Biochemist: The target is a MarR family DNA-binding transcriptional regulator from Actinomycetes, and the binder is a 93-residue minibinder.

Target: MVGEPAAGPSLLYAVKQVELAVRAHLDELLRPTGTTALQYTALTVLARRDGLTSAELARNAFVTPQSMGDLVTALERRDLVARHRDPRHARRLLISLTPAGQELLTRVEAQVRALEERMLADLTADERADLRNYLNRCRSALADGPAR

Starting design: GLSPAIRKKYKKGEKEFLKVQERYKAGKATEAEYKKAFKEFIKKVAKAVQPQLDKAPDDDDYNNAVDGFIADLSFLYDISYDDARDELYRQLQ

Here is the predicted structure of the unmutated complex.
């Protein structure tokens, strides 16, 4: 007998519950740094892919270009990111991590890792690997979404 | 993004590119032939969108508009976002 969705939350709802819990803990963890979870996400995107326009960063962080513009301005005021022009295209305005932005990511790395470990504590190594695989496949299935 | 009016400006180039892309996906065109057709196609798209981009009031609006064109190119023509981005910026003035 297969369990009915009405007997428990749908997987869509389950994913939302986990995301909200992670965001709440991440916001609290980041509070001493003065950085929101969304700002932290933007910095991690830049750590992986340096030199993005505000629009490209918004796409990678799953926010609107307008919201990202405000977010980038806030980060730039704190010297966590810097804007510079692409030498190959004068109108292409690129955003990069500064040394201060990199230092912030390094400073919270252990705490973020501890949060991840707490989230996964009841899962075996094999279950963690499966979870990563499943989440990646779900993300790929929805890669071109209505967020645009 | 790529409005019907803009797409009309490069409609012949669109048809030419799609023919080569179809052949490439079927294993009937080489990667070199595909890349050449891709560059020629994006050159025509760049020419079609340049007038709108010239009217952008600042660089943020410019880059937001370009990103919208890149996203549409990727979605409409099954082109990788990164390839479309790199070539479009290379072709724009």

How does the binder sit?

Structural biologist: Mainly through its third and fourth helices, against an arginine-rich surface. Binder D59, D67 and D82 form salt bridges, while Y62 and Y89 lie against the target loop carrying H89, R91 and R92. All the structures and binding effects here are computed, not measured.

Biochemist: The first step is R to W at position 85. The binder's arginine pairs with target E56 but lies near target R49 and R92. Is the variant predicted to strengthen or weaken binding?

Structural biologist: To weaken it, with no reliable pose. Tryptophan removes the like charge, but gives up the salt bridge and may be too bulky here.

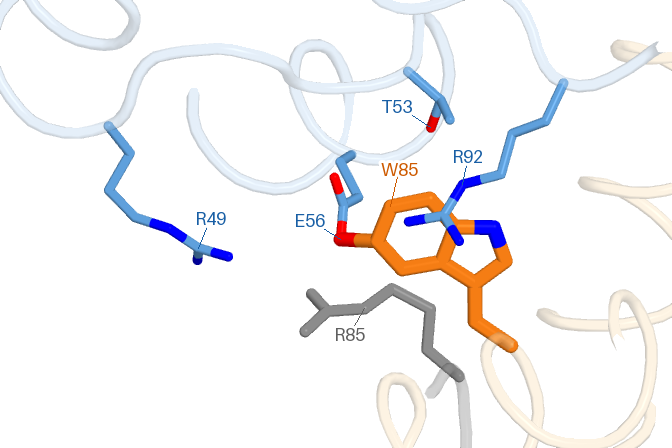
R to W at position 85 near target R49, E56 and R92, with the old side chain gray, the new one orange and target residues blue. These views use one predicted model apiece and draw its polar contacts as dashes; the description keeps to bonds found in a majority of the models.

Biochemist: Next is N to D at 63, which rests on target T53 and hydrogen-bonds to the backbone of target R91. How is the bound state affected?

Structural biologist: It is predicted to be destabilised, and the pose is uncertain. Asparagine can donate a hydrogen bond to a backbone carbonyl and aspartate cannot, which may be why.

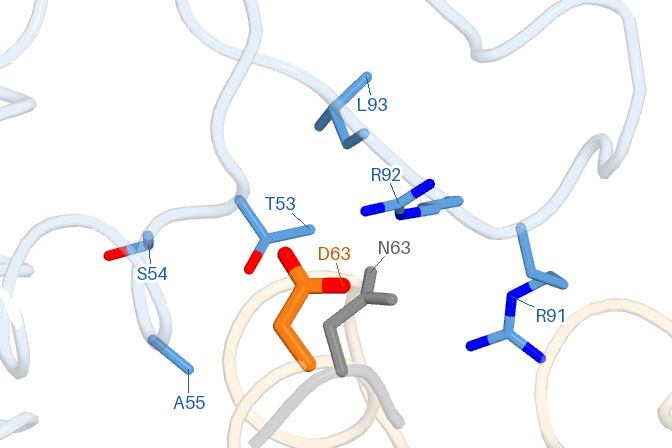
N to D at position 63, with target T53, R91 and L93.

Biochemist: Would you expect D to N at 67 with D to S at 82 to loosen the hold? D67 touches target A55 and pairs with R59 and R148; D82 pairs with target R49.

Structural biologist: Yes, it loosens in the prediction, and no placement is convincing. Both mutations remove charges facing arginines, but their effects can't be separated.

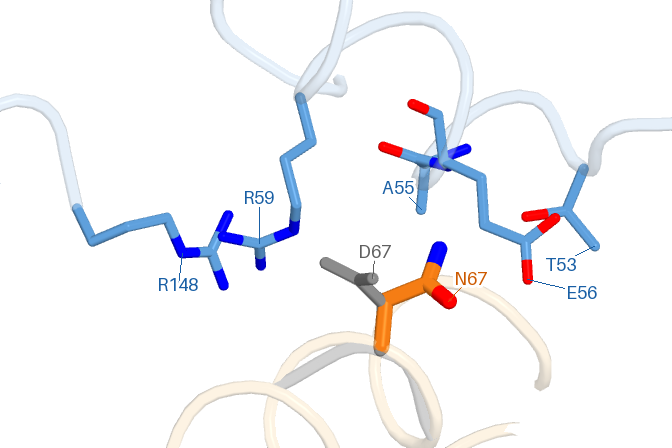
D to N at position 67, overlaid on the earlier pose, with target A55, R59 and R148.

Biochemist: Now Y to E at 62, whose side chain lies on target H89 and R91 and hydrogen-bonds to that histidine, plus D to Q at 82, opposite target R49. Will this bind worse?

Structural biologist: Yes, worse by prediction, with no dependable pose. Losing the ring, the salt bridge or both could be responsible.

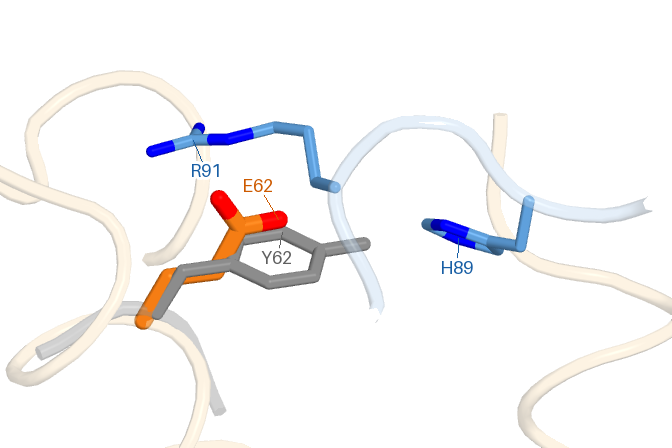
Y to E at position 62, overlaid on the earlier pose, with target H89 and R91.

Biochemist: Take N to D at 63 again, beside target T53 and R91, with L to I at 92, which grazes target H89. How does that compare with the template, our best design so far?

Structural biologist: It is predicted to bind worse, and its position is unresolved. Aspartate alone did the same, so isoleucine offers no evident rescue. The starting design remains the template.

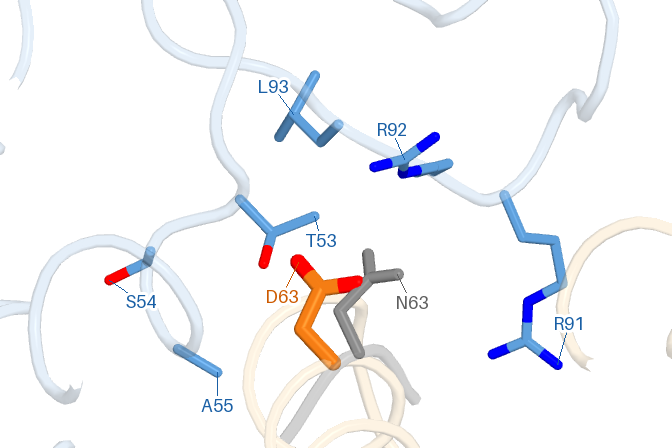
N to D at position 63, with target T53, R91 and R92.

Biochemist: Does A to V at 56 favour binding or disfavour it? That loop alanine only brushes target R91.

Structural biologist: The prediction favours it strongly, and this becomes the template. The backbones of binder V56 and P57 now hydrogen-bond to target R91, replacing the bond from D58, and binder D59 shifts its packing from target R91 to L93. Branched valine may steady the loop in a shape that suits the arginine.

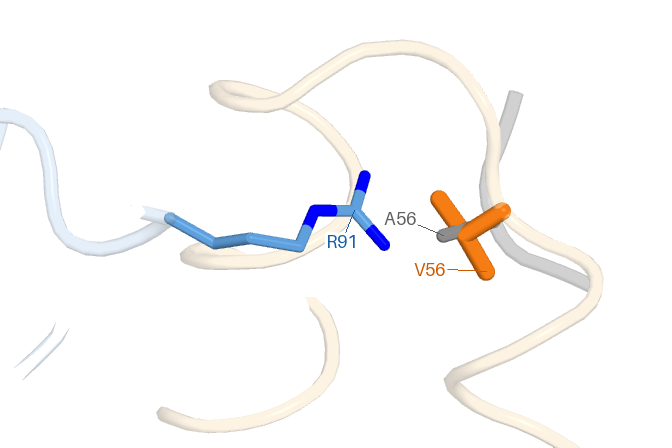
A to V at position 56, with target R91.

Biochemist: Then N to F at 64, which skims target A55 and P65, with R to V at 85, which lies on target E56 near R49 and R92. Stronger or weaker?

Structural biologist: Predicted stronger, and both are kept. F64 covers target S54, A55 and P65, V85 lightly touches target E56 and R92, and binder N63 gains a hydrogen bond to the backbone of target L93. Nonpolar burial and relief of charge repulsion could each contribute.

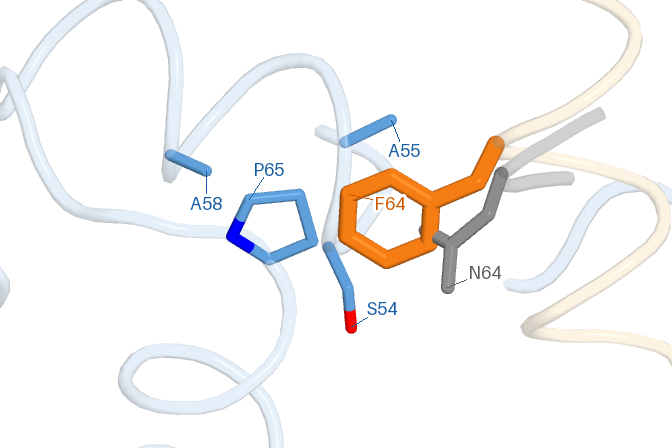
N to F at position 64, with target S54, A55 and P65.

Biochemist: D60 now forms a salt bridge with target R83. What does D to E at 60 do to the bound state?

Structural biologist: It is essentially unaltered in the model, so the template stays. Glutamate keeps the bridge, suggesting that either length serves.

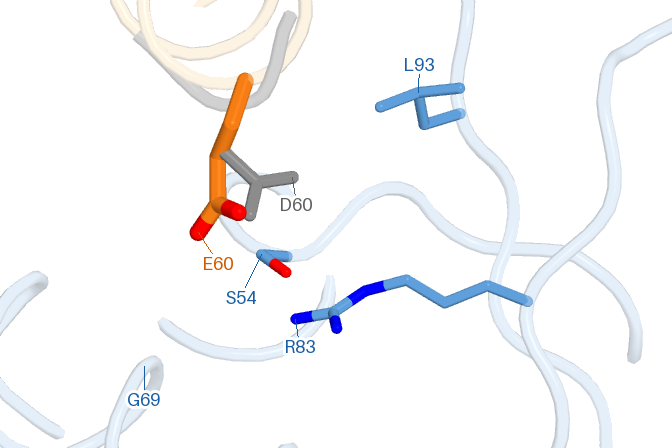
D to E at position 60, with target R83 and L93.

Biochemist: Would V to Y at 56 with Y to V at 81 loosen the hold? V56 bonds to target R91 through its backbone, and Y81 lies against target R59.

Structural biologist: Yes, it is expected to loosen. Y56 keeps its backbone bond, but binder P57 loses its own, and V81 hardly reaches target R59. Either loss might matter.

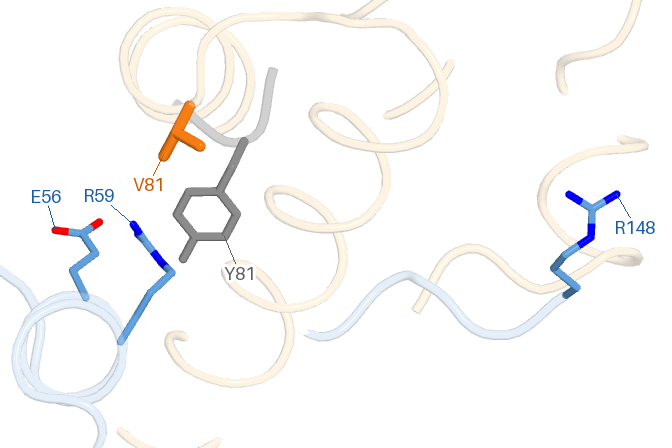
Y to V at position 81, with target E56, R59 and R148.

Biochemist: What about D to W at 82, the partner of target R49, with Y to W at 89, which rests on target H89 and R92? Will that bind worse?

Structural biologist: No, it is predicted to bind better, and both enter the template. W82 lies across target R49, L52 and N60, while binder D86 takes over the salt bridge to R49. W89 keeps the tyrosine's packing and hydrogen-bonds to target E56. Together these apparently outweigh some lost contacts, including binder D60's salt bridge and Y62's hydrogen bond.

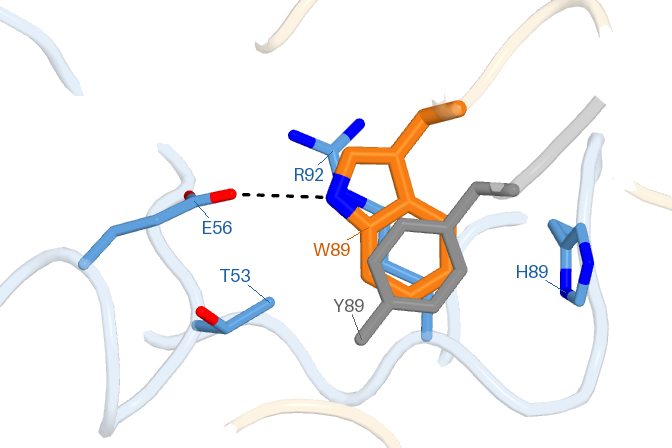
Y to W at position 89, with target E56, H89 and R92.

Biochemist: Next come P to Y at 57, whose backbone bonds to target R91, and V to H at 85, now resting on target E56. How does this compare with the template?

Structural biologist: Its predicted binding is worse. Y57 retains the backbone bond and H85 hydrogen-bonds to target E56 and R92, but binder N63 loses its bond to target L93. That loss, or a floppier loop without proline, may outweigh the gains.

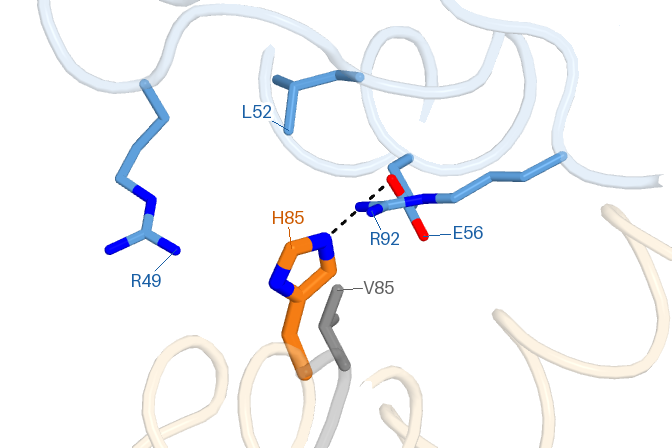
V to H at position 85, with target E56 and R92.

Biochemist: Does P to L at 57, beside target R91, with Y to F at 81, against target R59, favour binding?

Structural biologist: The model disfavours it. Both new residues keep their contacts, though binder D67 stops packing against target R59. The contacts explain little; both variants lacking P57 fare worse, but neither isolates it.

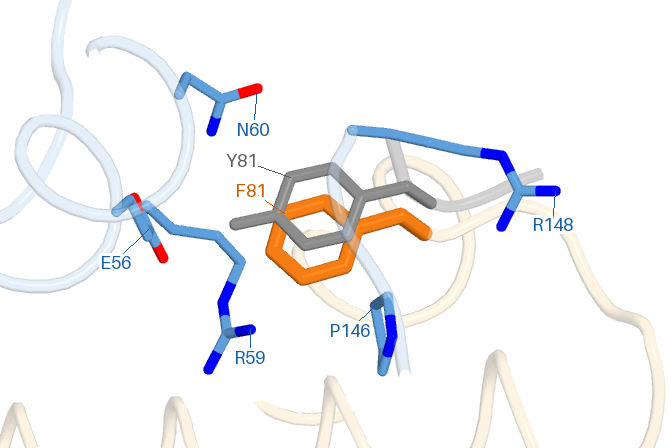
Y to F at position 81, with target E56, R59 and N60.

Biochemist: Consider Y to D at 62, which lies on target H89 and R91, with G to A at 68, which has no steady contact. Stronger or weaker?

Structural biologist: Predicted to be much weaker. D62 meets target S54 and A55 instead, and binder P57 and D59 lose their bonds to target R91. The binder seems to shift, perhaps for want of the ring, though the alanine may contribute.

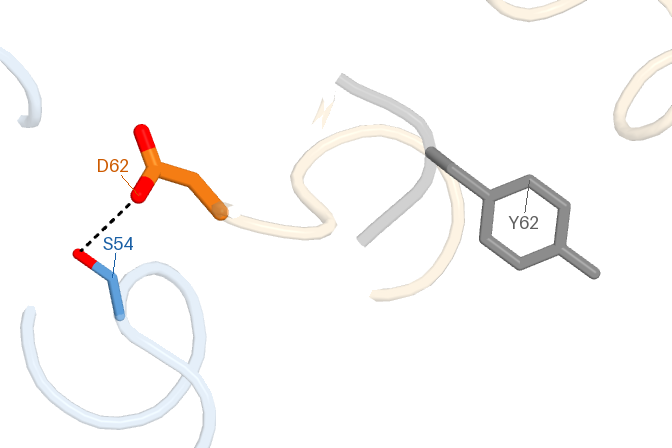
Y to D at position 62, with the old binder overlaid on the new pose beside target S54.

Biochemist: Now F to R at 75, which sits on target G145 and P146, and W to D at 82, which covers target R49, L52 and N60. What happens to the bound state?

Structural biologist: It is computed to be destabilised. R75 touches target D144 and D82 regains target R49, but the tryptophan's packing goes, along with binder D86's salt bridge and W89's hydrogen bond. That fits a preference for tryptophan at 82, without isolating it.

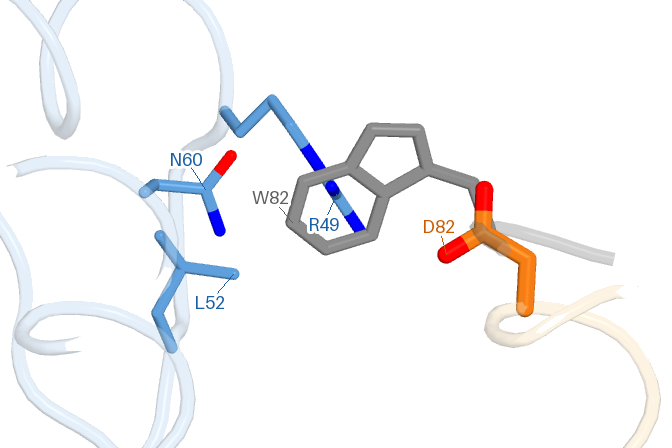
W to D at position 82, with target R49, L52 and N60.

Biochemist: Would D to Y at 59 with N to M at 63 loosen the hold? D59 pairs with target R85 and R91 and touches L93; N63 rests on target T53 and bonds to the backbone of R91 and L93.

Structural biologist: Yes, the predicted hold loosens greatly. Y59 bonds to the backbone of target L93 and M63 still touches target T53, but the salt bridges and the asparagine's hydrogen bonds are gone. Packing probably cannot replace them.

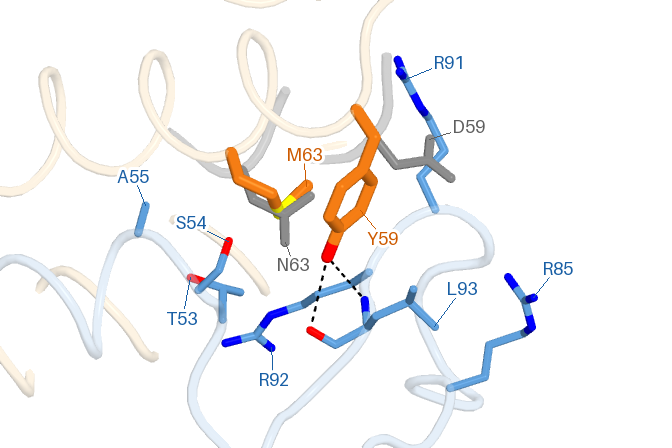
D to Y at position 59 and N to M at 63, with target T53, R85, R91 and L93.

Biochemist: Is F to T at 75, over target G145 and P146, going to bind worse?

Structural biologist: No, about equally by prediction, and the template stands. Threonine touches target D144 instead, so the ring appears dispensable.

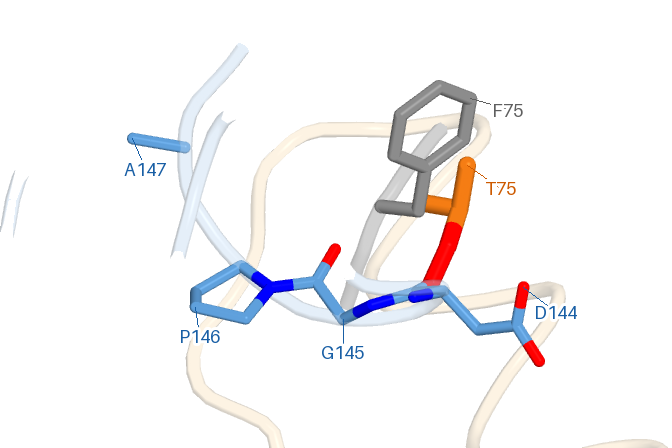
F to T at position 75, with target D144, G145 and P146.

Biochemist: How does N to R at 63 with F to D at 75 compare with the template? N63 meets target T53, R91 and L93, and F75 meets target G145 and P146.

Structural biologist: It is predicted to bind far worse. R63 keeps the bond to target R91 but only packs against L93, and binder D59 loses target R85 and L93. D75 sits near the like charge of target D144. Crowding and repulsion are both plausible.

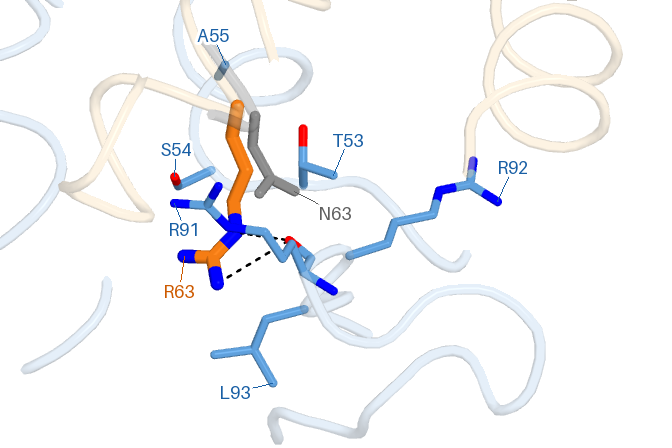
N to R at position 63, with target T53, R91 and L93.

Biochemist: Does D to S at 67 favour binding? The aspartate packs against target A55 and R59 and forms a salt bridge with the latter.

Structural biologist: The prediction strongly disfavours it. Serine only grazes target A55 and E56, and binder F64 also comes off A55. This lone mutation suggests that aspartate both pairs with the arginine and helps seat the helix.

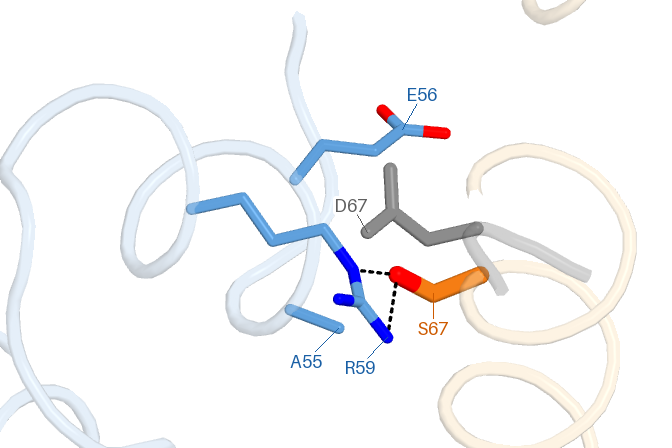
D to S at position 67, with target A55, E56 and R59.

Biochemist: Which design is best overall?

Structural biologist: The template carrying V56, F64, W82, V85 and W89. It has a confidently modelled interface and far better predicted binding than the start.

Final design: GLSPAIRKKYKKGEKEFLKVQERYKAGKATEAEYKKAFKEFIKKVAKAVQPQLDKVPDDDDYNFAVDGFIADLSFLYDISYWDAVDELWRQLQ

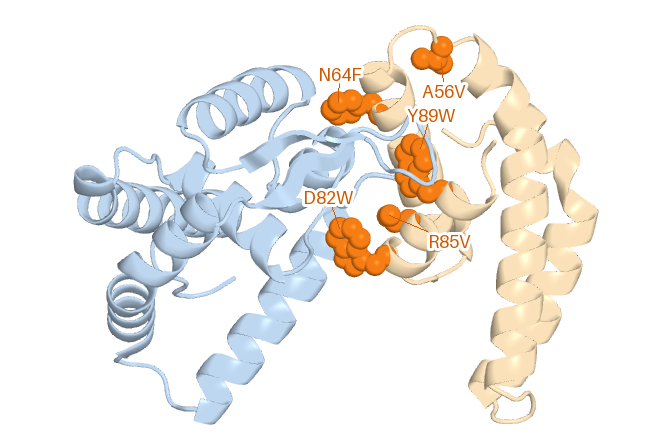
The final complex, with the target pale blue, the binder pale orange and side chains that differ from the start as orange spheres.

Biochemist: So what does this target want from a binder?

Structural biologist: The predictions favour acids facing its arginines, hydrogen bonds to its backbone, and rings over the surrounding surface. The clearest preferences are valine over alanine at binder position 56, beside target R91; asparagine at 63, bonding to the backbone of target R91 and L93; and aspartate at 67, against target R59.

Paired mutations give less certain support to binder P57, D59 opposite target R85 and R91, and Y62 on target H89 and R91. The same holds for F64 on target A55 and P65, Y81 on R59, W82 on R49 and L52, a small nonpolar residue at 85, and W89 reaching target E56.

Binder position 60 tolerates glutamate and 75 tolerates threonine. The predictions argue against tryptophan at 85, aspartate at 63 and serine at 67, and more tentatively against acids at 62 or charges at 75.